The target is a toxin of the MqsR family, from a type II toxin-antitoxin system in Pseudomonadota.

Target sequence: MGFKEIKHEAIACLIKGAYDHEARTNIDTKNLFSVGEIDEEYVISLIQKTSGDQYSYSPHHQDRTINVHLCRPFKDGCYWYVKFYFIEPDIIFISVHQ

Starting minibinder: SREAERIRGRFLQLVQLHRALKREKRPDPKYADVLRRFRKRVLALQRAFRRARLEGDEREMRRVLEEMERVIREFIRELARLA

Structure prediction before any mutation:
Amino acid sequence: MGFKEIKHEAIACLIKGAYDHEARTNIDTKNLFSVGEIDEEYVISLIQKTSGDQYSYSPHHQDRTINVHLCRPFKDGCYWYVKFYFIEPDIIFISVHQ
Amino acid sequence: SREAERIRGRFLQLVQLHRALKREKRPDPKYADVLRRFRKRVLALQRAFRRARLEGDEREMRRVLEEMERVIREFIRELARLA
């Protein structure tokens, strides 16, 4: 699955409310989406603004058959870190921060 | 197989039930610890279910479904206890 398809799937999940957040330490500072600092529309825009050179992926630490996607878009004067993976039917966010 | 699809359908229903309950309770901080602990457990089962599906292991899919049913019942009881 290429990056265009990854963006499309992530946005589709966000639009239909099929998302959740990984439990983690420091979630208040590492996942601004989970704590309500930013909303679904803002996260959609972060993903939409990510160019191919701002995107990478790596295996999930706990399950190497799952790809973790990293988007590092520039928006509103700063670079953002948006990390997520897919587990049907959801997109699962690990990080959403500056 | 039809049985595997029935198992998948039921599993996804439980995932959706967990999501709905979590969204209902999230605004009240008294549930925060229970929501965090059960999110971790539910995600682990979603990953196990995905692996079982990829391997075509219907027996394992059924085992994970049964565990999800138990976890969701436990989650509901914990929410009720805190209410």

All structures and effects on binding here are computed rather than measured, with each verdict resting on how a structure prediction model rates the interface.

Round 1. The starting binder is the first template, the best design so far. What happens when its Arg19 goes to Tyr and Arg50 to Ser?

Result: Predicted affinity is far lower, and the template stays. Arg19 forms a salt bridge with target Asp90, and Arg50 hydrogen-bonds to target Thr65. Without them the model cannot place the binder reliably, though either edit could be responsible.

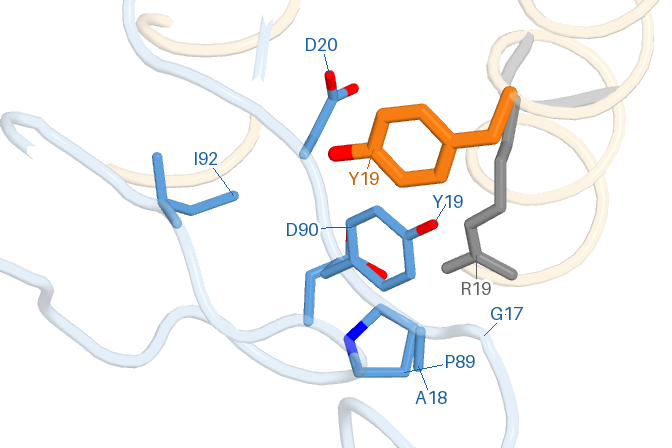
Arg19 to Tyr, overlaid on the template's pose near target Ala18 and Asp90, with the old side chain gray, the new orange and target residues blue. In every panel, a dashed line is a polar contact in that particular model; a bond that most other predictions lack is treated as absent in the text.

Round 2. How does the binder fare with Lys22 to Tyr and Arg39 to Pro?

Result: It ranks far lower. The template's Lys22 pairs with target Asp20, and its Arg39 hydrogen-bonds to the backbone of target His21. The variant has no dependable pose, perhaps through losing these links, perhaps because proline disrupts helix 2.

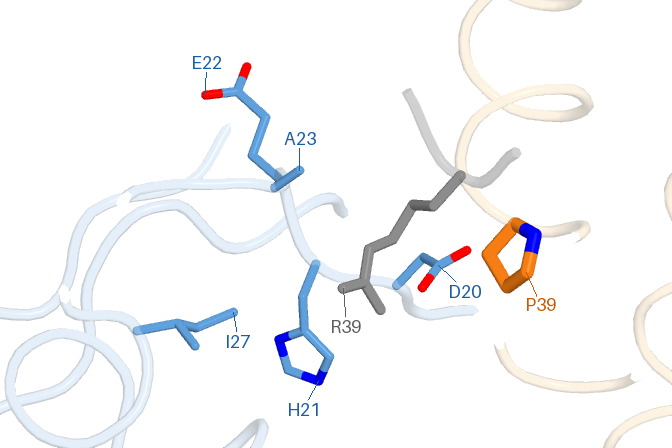
Arg39 to Pro, beside target Asp20 and His21.

Round 3. What does Arg19 to Phe do alone?

Result: It is predicted to weaken binding greatly. Arg19, on helix 1, rests against target Ala18 while pairing with target Asp90. Phenylalanine offers bulk without charge, and the docking becomes uncertain, suggesting that a ring cannot replace this salt bridge.

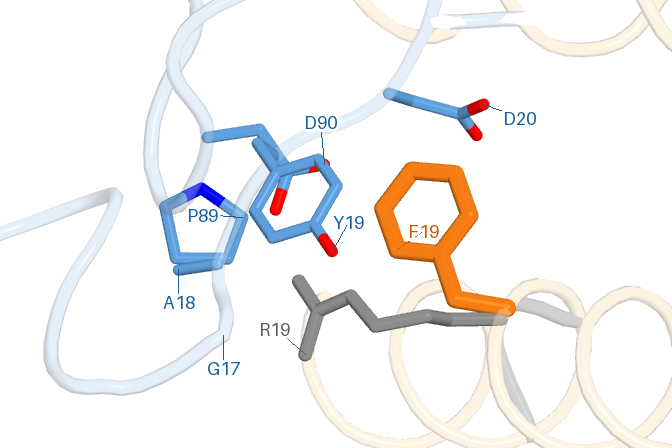
Arg19 to Phe, overlaid on the template's pose near target Ala18 and Asp90.

Round 4. What follows from Arg51 to Glu on helix 2?

Result: The variant is far inferior by the score. Arg51 makes a salt bridge with target Asp63, and no trustworthy pose emerges after the edit. Repulsion between two acidic side chains is a likely reason.

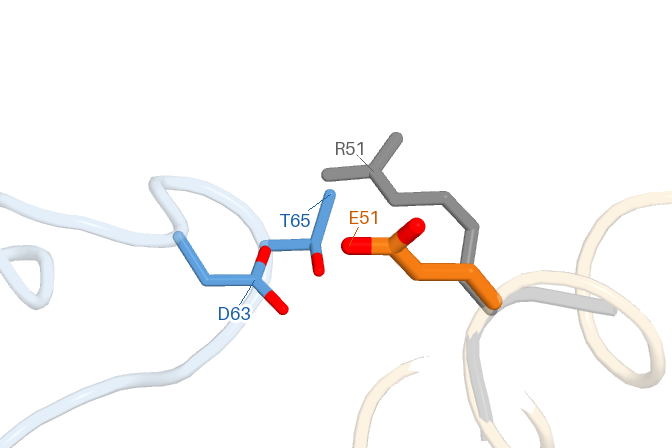
Arg51 to Glu, near target Asp63 and Thr65.

Round 5. How does Gln46 to His compare with the template?

Result: It ranks lower. Gln46, on helix 2, lies against target Ile87 and hydrogen-bonds to target Asp90. Histidine leaves the binder's placement unresolved, possibly because a rigid ring fits this spot less well than a flexible amide.

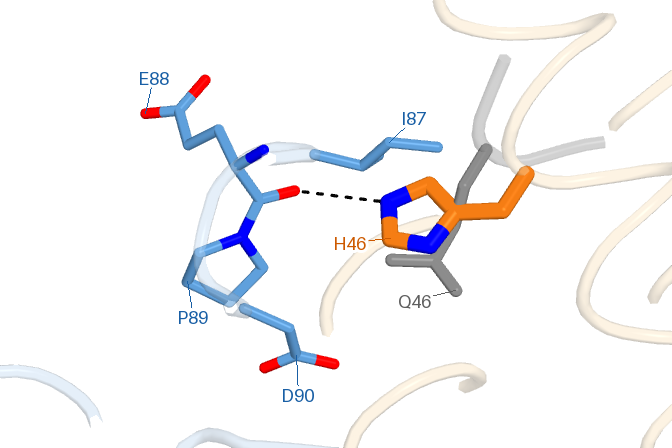
Gln46 to His, near target Ile87 and Asp90.

Round 6. What is the effect of Arg36 to Tyr on helix 2?

Result: It is predicted to strengthen binding greatly, and the variant becomes the template. Arg36 only grazes target Ala23, whereas tyrosine lies along the target loop of Ala23, Arg24 and Thr25. The ring probably gives broader packing while removing a positive charge near target Arg24. Elsewhere, binder Arg19 gains a hydrogen bond to the backbone of target Gly17 and binder Arg50 reaches target Ile87, while binder Gln46 loses its bond to target Asp90.

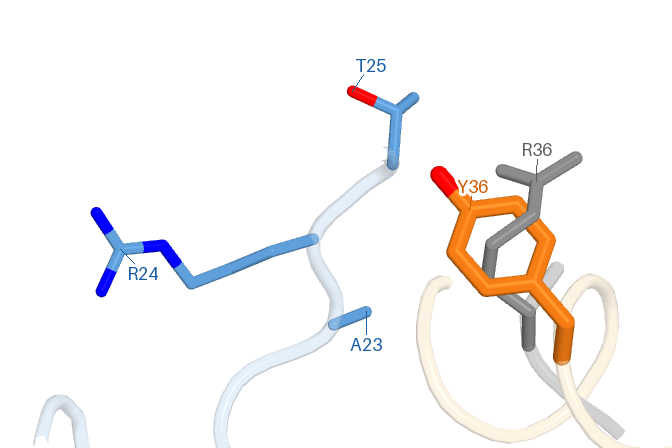
Arg36 to Tyr, beside target Ala23, Arg24 and Thr25.

Round 7. What comes of combining Arg6 to Glu, Ala20 to Asp and Arg50 to His?

Result: Predicted affinity is lower. Binder positions 6 and 20 have no lasting target contact before or after. His50 still packs against target Ile66 and Ile87 but lacks arginine's salt bridge to target Asp63 and hydrogen bonds to target Thr65. That loss is a plausible cause, though this round does not isolate it.

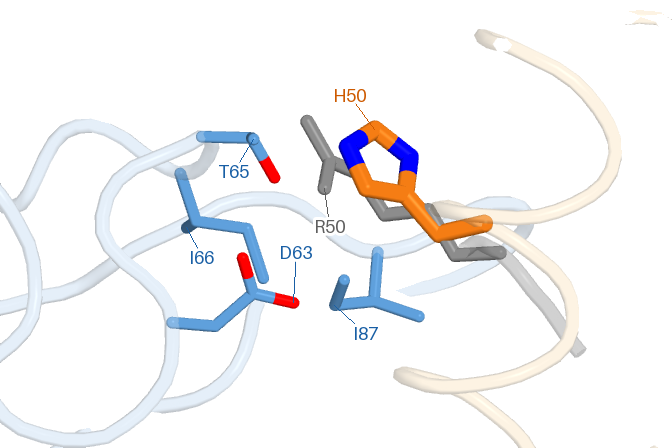
Arg50 to His, among target Asp63, Thr65, Ile66 and Ile87.

Round 8. What does Arg23 to Ala on helix 1 do?

Result: It is predicted to diminish binding. Arg23 hydrogen-bonds to the target backbone at Gly17 and Tyr19 and leans on that tyrosine. Alanine, presumably too short to reach, keeps none of this. Binder Arg19 and Arg50 also lose their respective links to target Gly17 and Asp63.

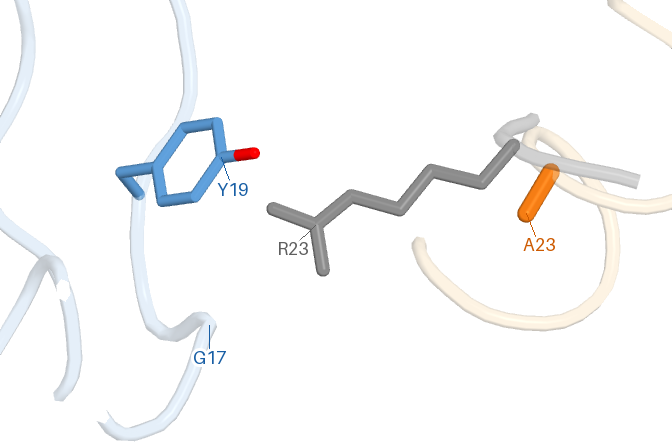
Arg23 to Ala, near target Gly17 and Tyr19.

Round 9. Where does Arg50 to Val rank?

Result: It ranks far lower. Valine is short and nonpolar, so it cannot reproduce arginine's bonds to target Asp63 and Thr65, and the model finds no convincing arrangement. Hydrophobicity alone appears insufficient here, despite the neighboring target isoleucines.

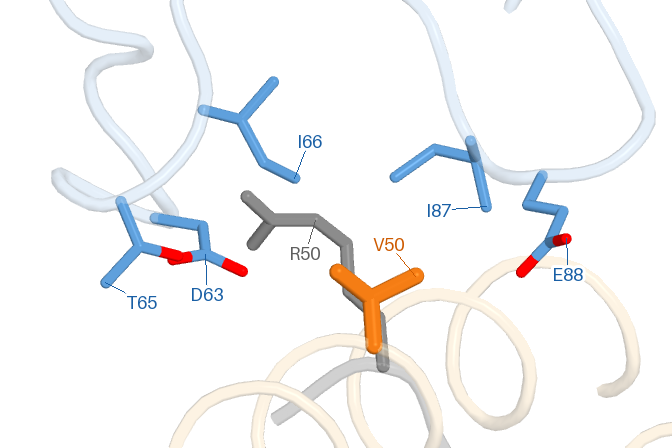
Arg50 to Val, near target Asp63, Thr65, Ile66 and Ile87.

Round 10. What about Arg50 to Asp?

Result: Predicted affinity is much lower. Of arginine's contacts, aspartate retains only target Ile87, and it brings a negative charge close to target Glu88. Repulsion may unsettle the area, since binder Leu12 also loses its packing against target Glu88, as does binder Val15 against target Pro89.

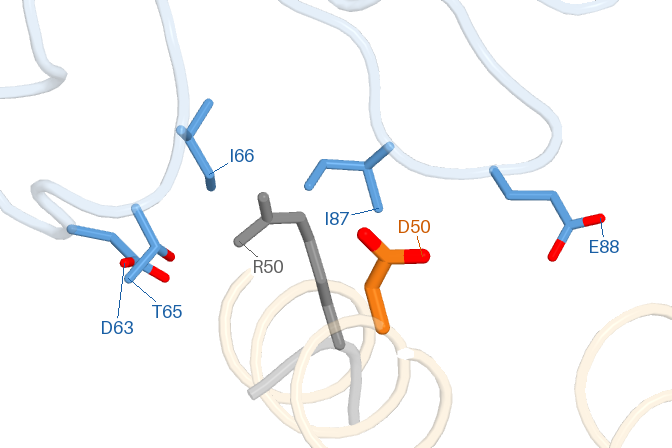
Arg50 to Asp, near target Ile87 and Glu88.

Round 11. How do Arg26 to Leu, Gln46 to Ile and Arg53 to Lys fare together?

Result: They are predicted to weaken binding sharply. In the template, Arg26 bonds to the backbone of target Ser34, Gln46 touches target Ile87, and Arg53 pairs with target Glu88. The variant cannot be docked with confidence, so its contacts cannot show which edit matters.

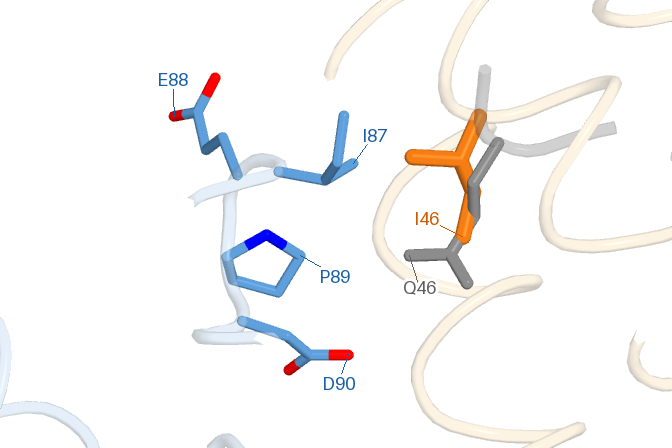
Gln46 to Ile, near target Ile87 and Glu88.

Round 12. What happens with Tyr36 to Leu, Leu43 to Pro and Arg47 to Asn?

Result: The design is far inferior by the score. It gives up the Tyr36 ring, the Leu43 side chain that meets target Glu22 and Ile92, and the Arg47 side chain that bonds to target Glu22 and Tyr85. No reliable pose remains. Proline may also distort helix 2, but these effects cannot be separated.

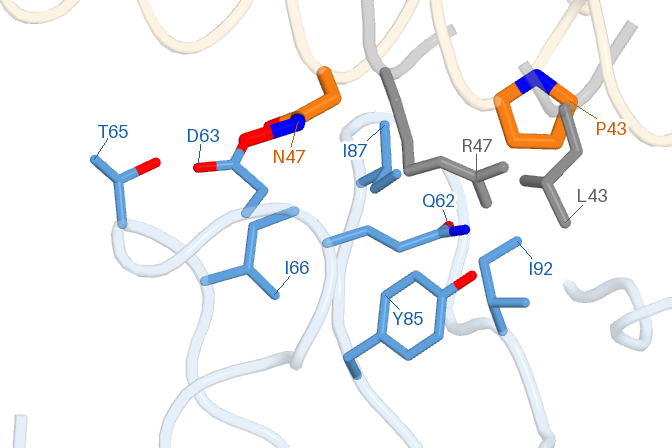
Arg47 to Asn and Leu43 to Pro, near target Tyr85, Ile87 and Ile92.

Round 13. What do Val15 to Ile and Leu54 to Met do to the ranking?

Result: The variant ranks lower. Binder position 15 still sits against target Pro89, and position 54 still only brushes target Thr65, so the edited contacts do not explain the drop. Farther off, binder Tyr36 loses contact with target Arg24, while binder Gln46 regains its bond to target Asp90.

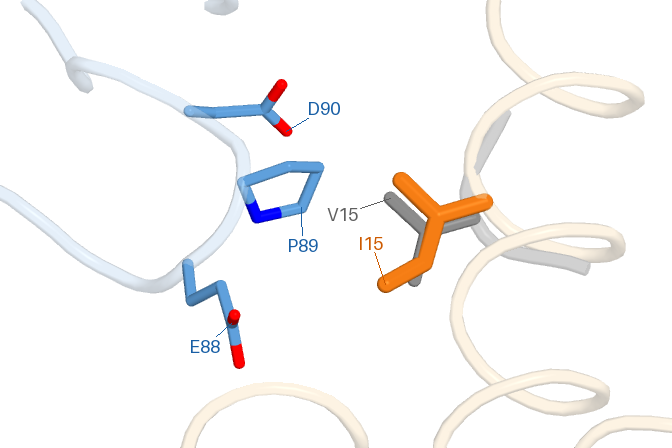
Val15 to Ile, beside target Pro89.

Round 14. How does the binder respond to Gln13 to Asp with Arg47 to Phe?

Result: The pair is predicted to boost binding greatly, and both edits enter the template. Binder position 13 has no steady partner either way. Phe47 gives up arginine's salt bridge to target Glu22 and hydrogen bond to target Tyr85, and nestles among target His60, Gln62, Asp63, Ile66, Tyr85 and Ile87. A ring plausibly suits this partly aromatic, partly aliphatic patch, although neither edit is tested alone.

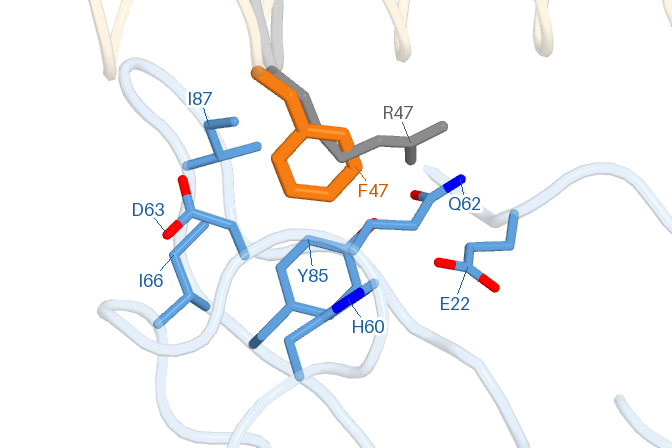
Arg47 to Phe, among target His60, Ile66, Tyr85 and Ile87.

Round 15. What is the outcome of Arg26 to Gln with Gln46 to Ile?

Result: Predicted affinity is far lower. Both positions keep their contacts, with the backbone of target Ser34 and with target Ile87 respectively. However, binder Leu12 and Val15 lose their packing against target Glu88 and Pro89 respectively. Branched isoleucine might shift the fit around that target loop, but the edit at 26 could also contribute.

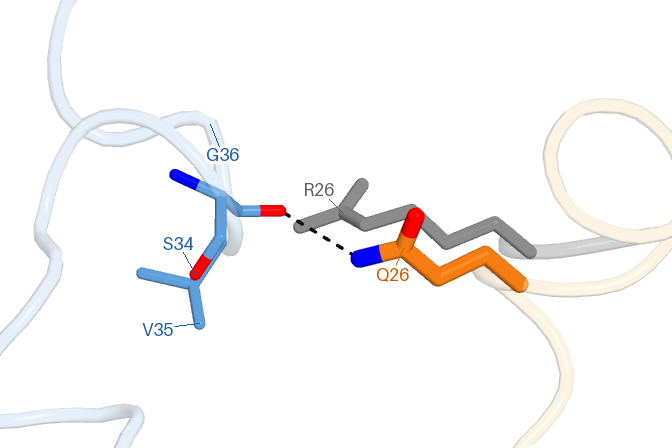
Arg26 to Gln, near target Ser34.

Round 16. Where do Arg8 to Asp, Arg39 to Ile and Gln46 to Ile leave the design?

Result: It ranks far lower. The template's Arg8 and Arg39 form salt bridges with target Glu88 and Asp20 respectively, and the variant has no well-defined pose. Losing those charges may matter, but Ile46 also appears in two earlier steep declines, so the cause stays open.

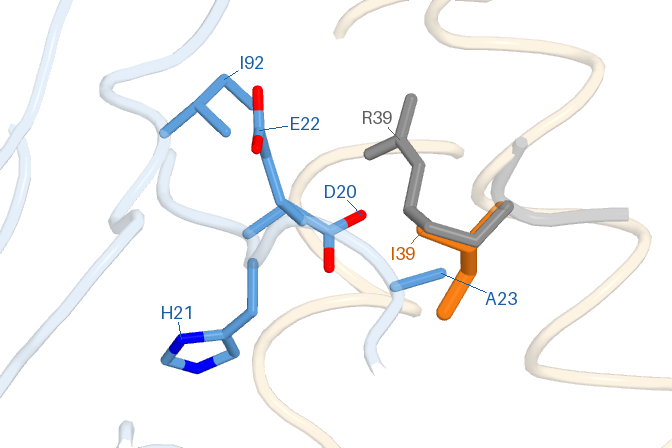
Arg39 to Ile, overlaid on the template's pose near target Asp20 and Ala23.

Round 17. What follows from Leu12 to Val, Arg26 to Lys and Arg53 to Leu?

Result: The variant is superior by the score and becomes the template. Val12 preserves the packing against target Glu88 and Pro89. Lys26 keeps the backbone hydrogen bond to target Ser34 and adds one to its side chain. Arg53 has no stable contact by this stage, and Leu53 just skims target Glu88. The added bond may help, but the gain belongs to the edits as a set.

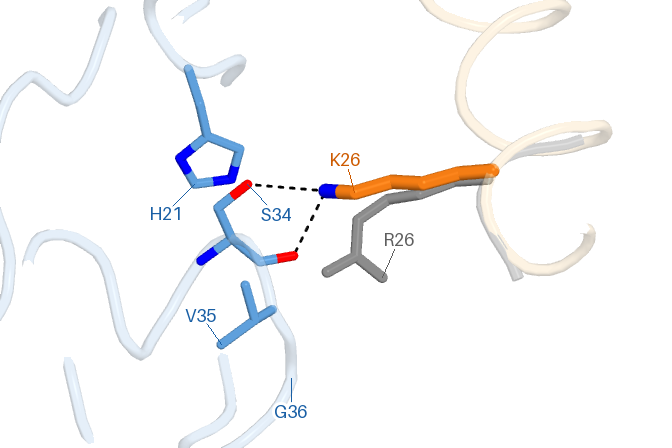
Arg26 to Lys, near target His21 and Ser34.

Round 18. What do Arg19 to Gly and Lys22 to Gln do together?

Result: They are predicted to diminish binding, and the template stays. Gly19 loses arginine's links to target Gly17 and Asp90, while Gln22 makes a hydrogen bond to target Asp20 in place of a salt bridge. Binder Gln46 gains bonds to target Asp90 and the backbone of target Glu88, apparently too little to compensate.

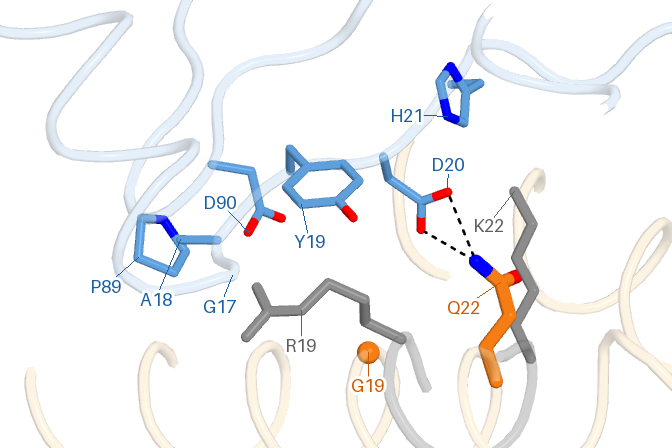
Arg19 to Gly and Lys22 to Gln, near target Gly17, Asp20 and Asp90.

The best design overall comes from round 17 and ranks far higher than the start. It carries Leu12 to Val, Gln13 to Asp, Arg26 to Lys, Arg36 to Tyr, Arg47 to Phe and Arg53 to Leu.

Final sequence: SREAERIRGRFVDLVQLHRALKREKKPDPKYADVLYRFRKRVLALQFAFRRALLEGDEREMRRVLEEMERVIREFIRELARLA

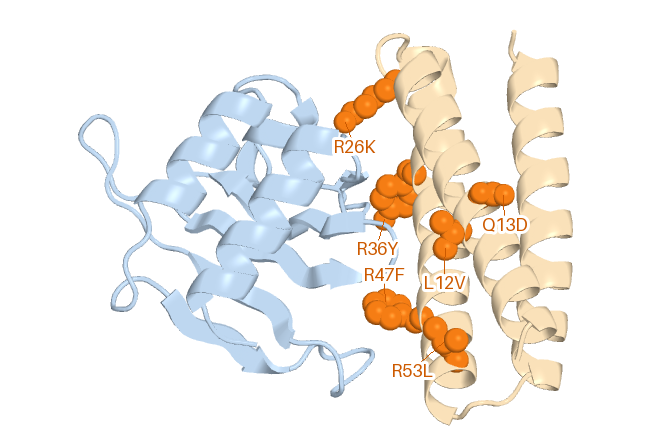
The final complex, with the target pale blue, the binder pale orange and side chains that differ from the start as orange spheres.

Against this target, the predictions favor two helices that combine long basic side chains with well-placed aromatic rings. On binder helix 1, Arg8, Arg19 and Lys22 meet target Glu88, Asp90 and Asp20 respectively. Binder Arg23 and Lys26 donate hydrogen bonds to the target backbone, and valines at 12 and 15 cover target Pro89.

On helix 2, they favor Tyr36 along target Ala23 to Thr25, the only gain traced to a single edit, and probably Phe47 against the patch around target Ile66 and Tyr85. Binder position 50 does best with arginine, which supplies both packing and polar bonds around target Asp63 and Thr65, and position 46 with glutamine beside target Ile87.

The predictions argue against aromatic rings at binder position 19, shortening Arg23 or Arg50, and acids at 50 or 51 near the target's own acids. Histidine at 46 is also disfavored. Isoleucine there and prolines within helix 2 look risky, though they appear only alongside other edits.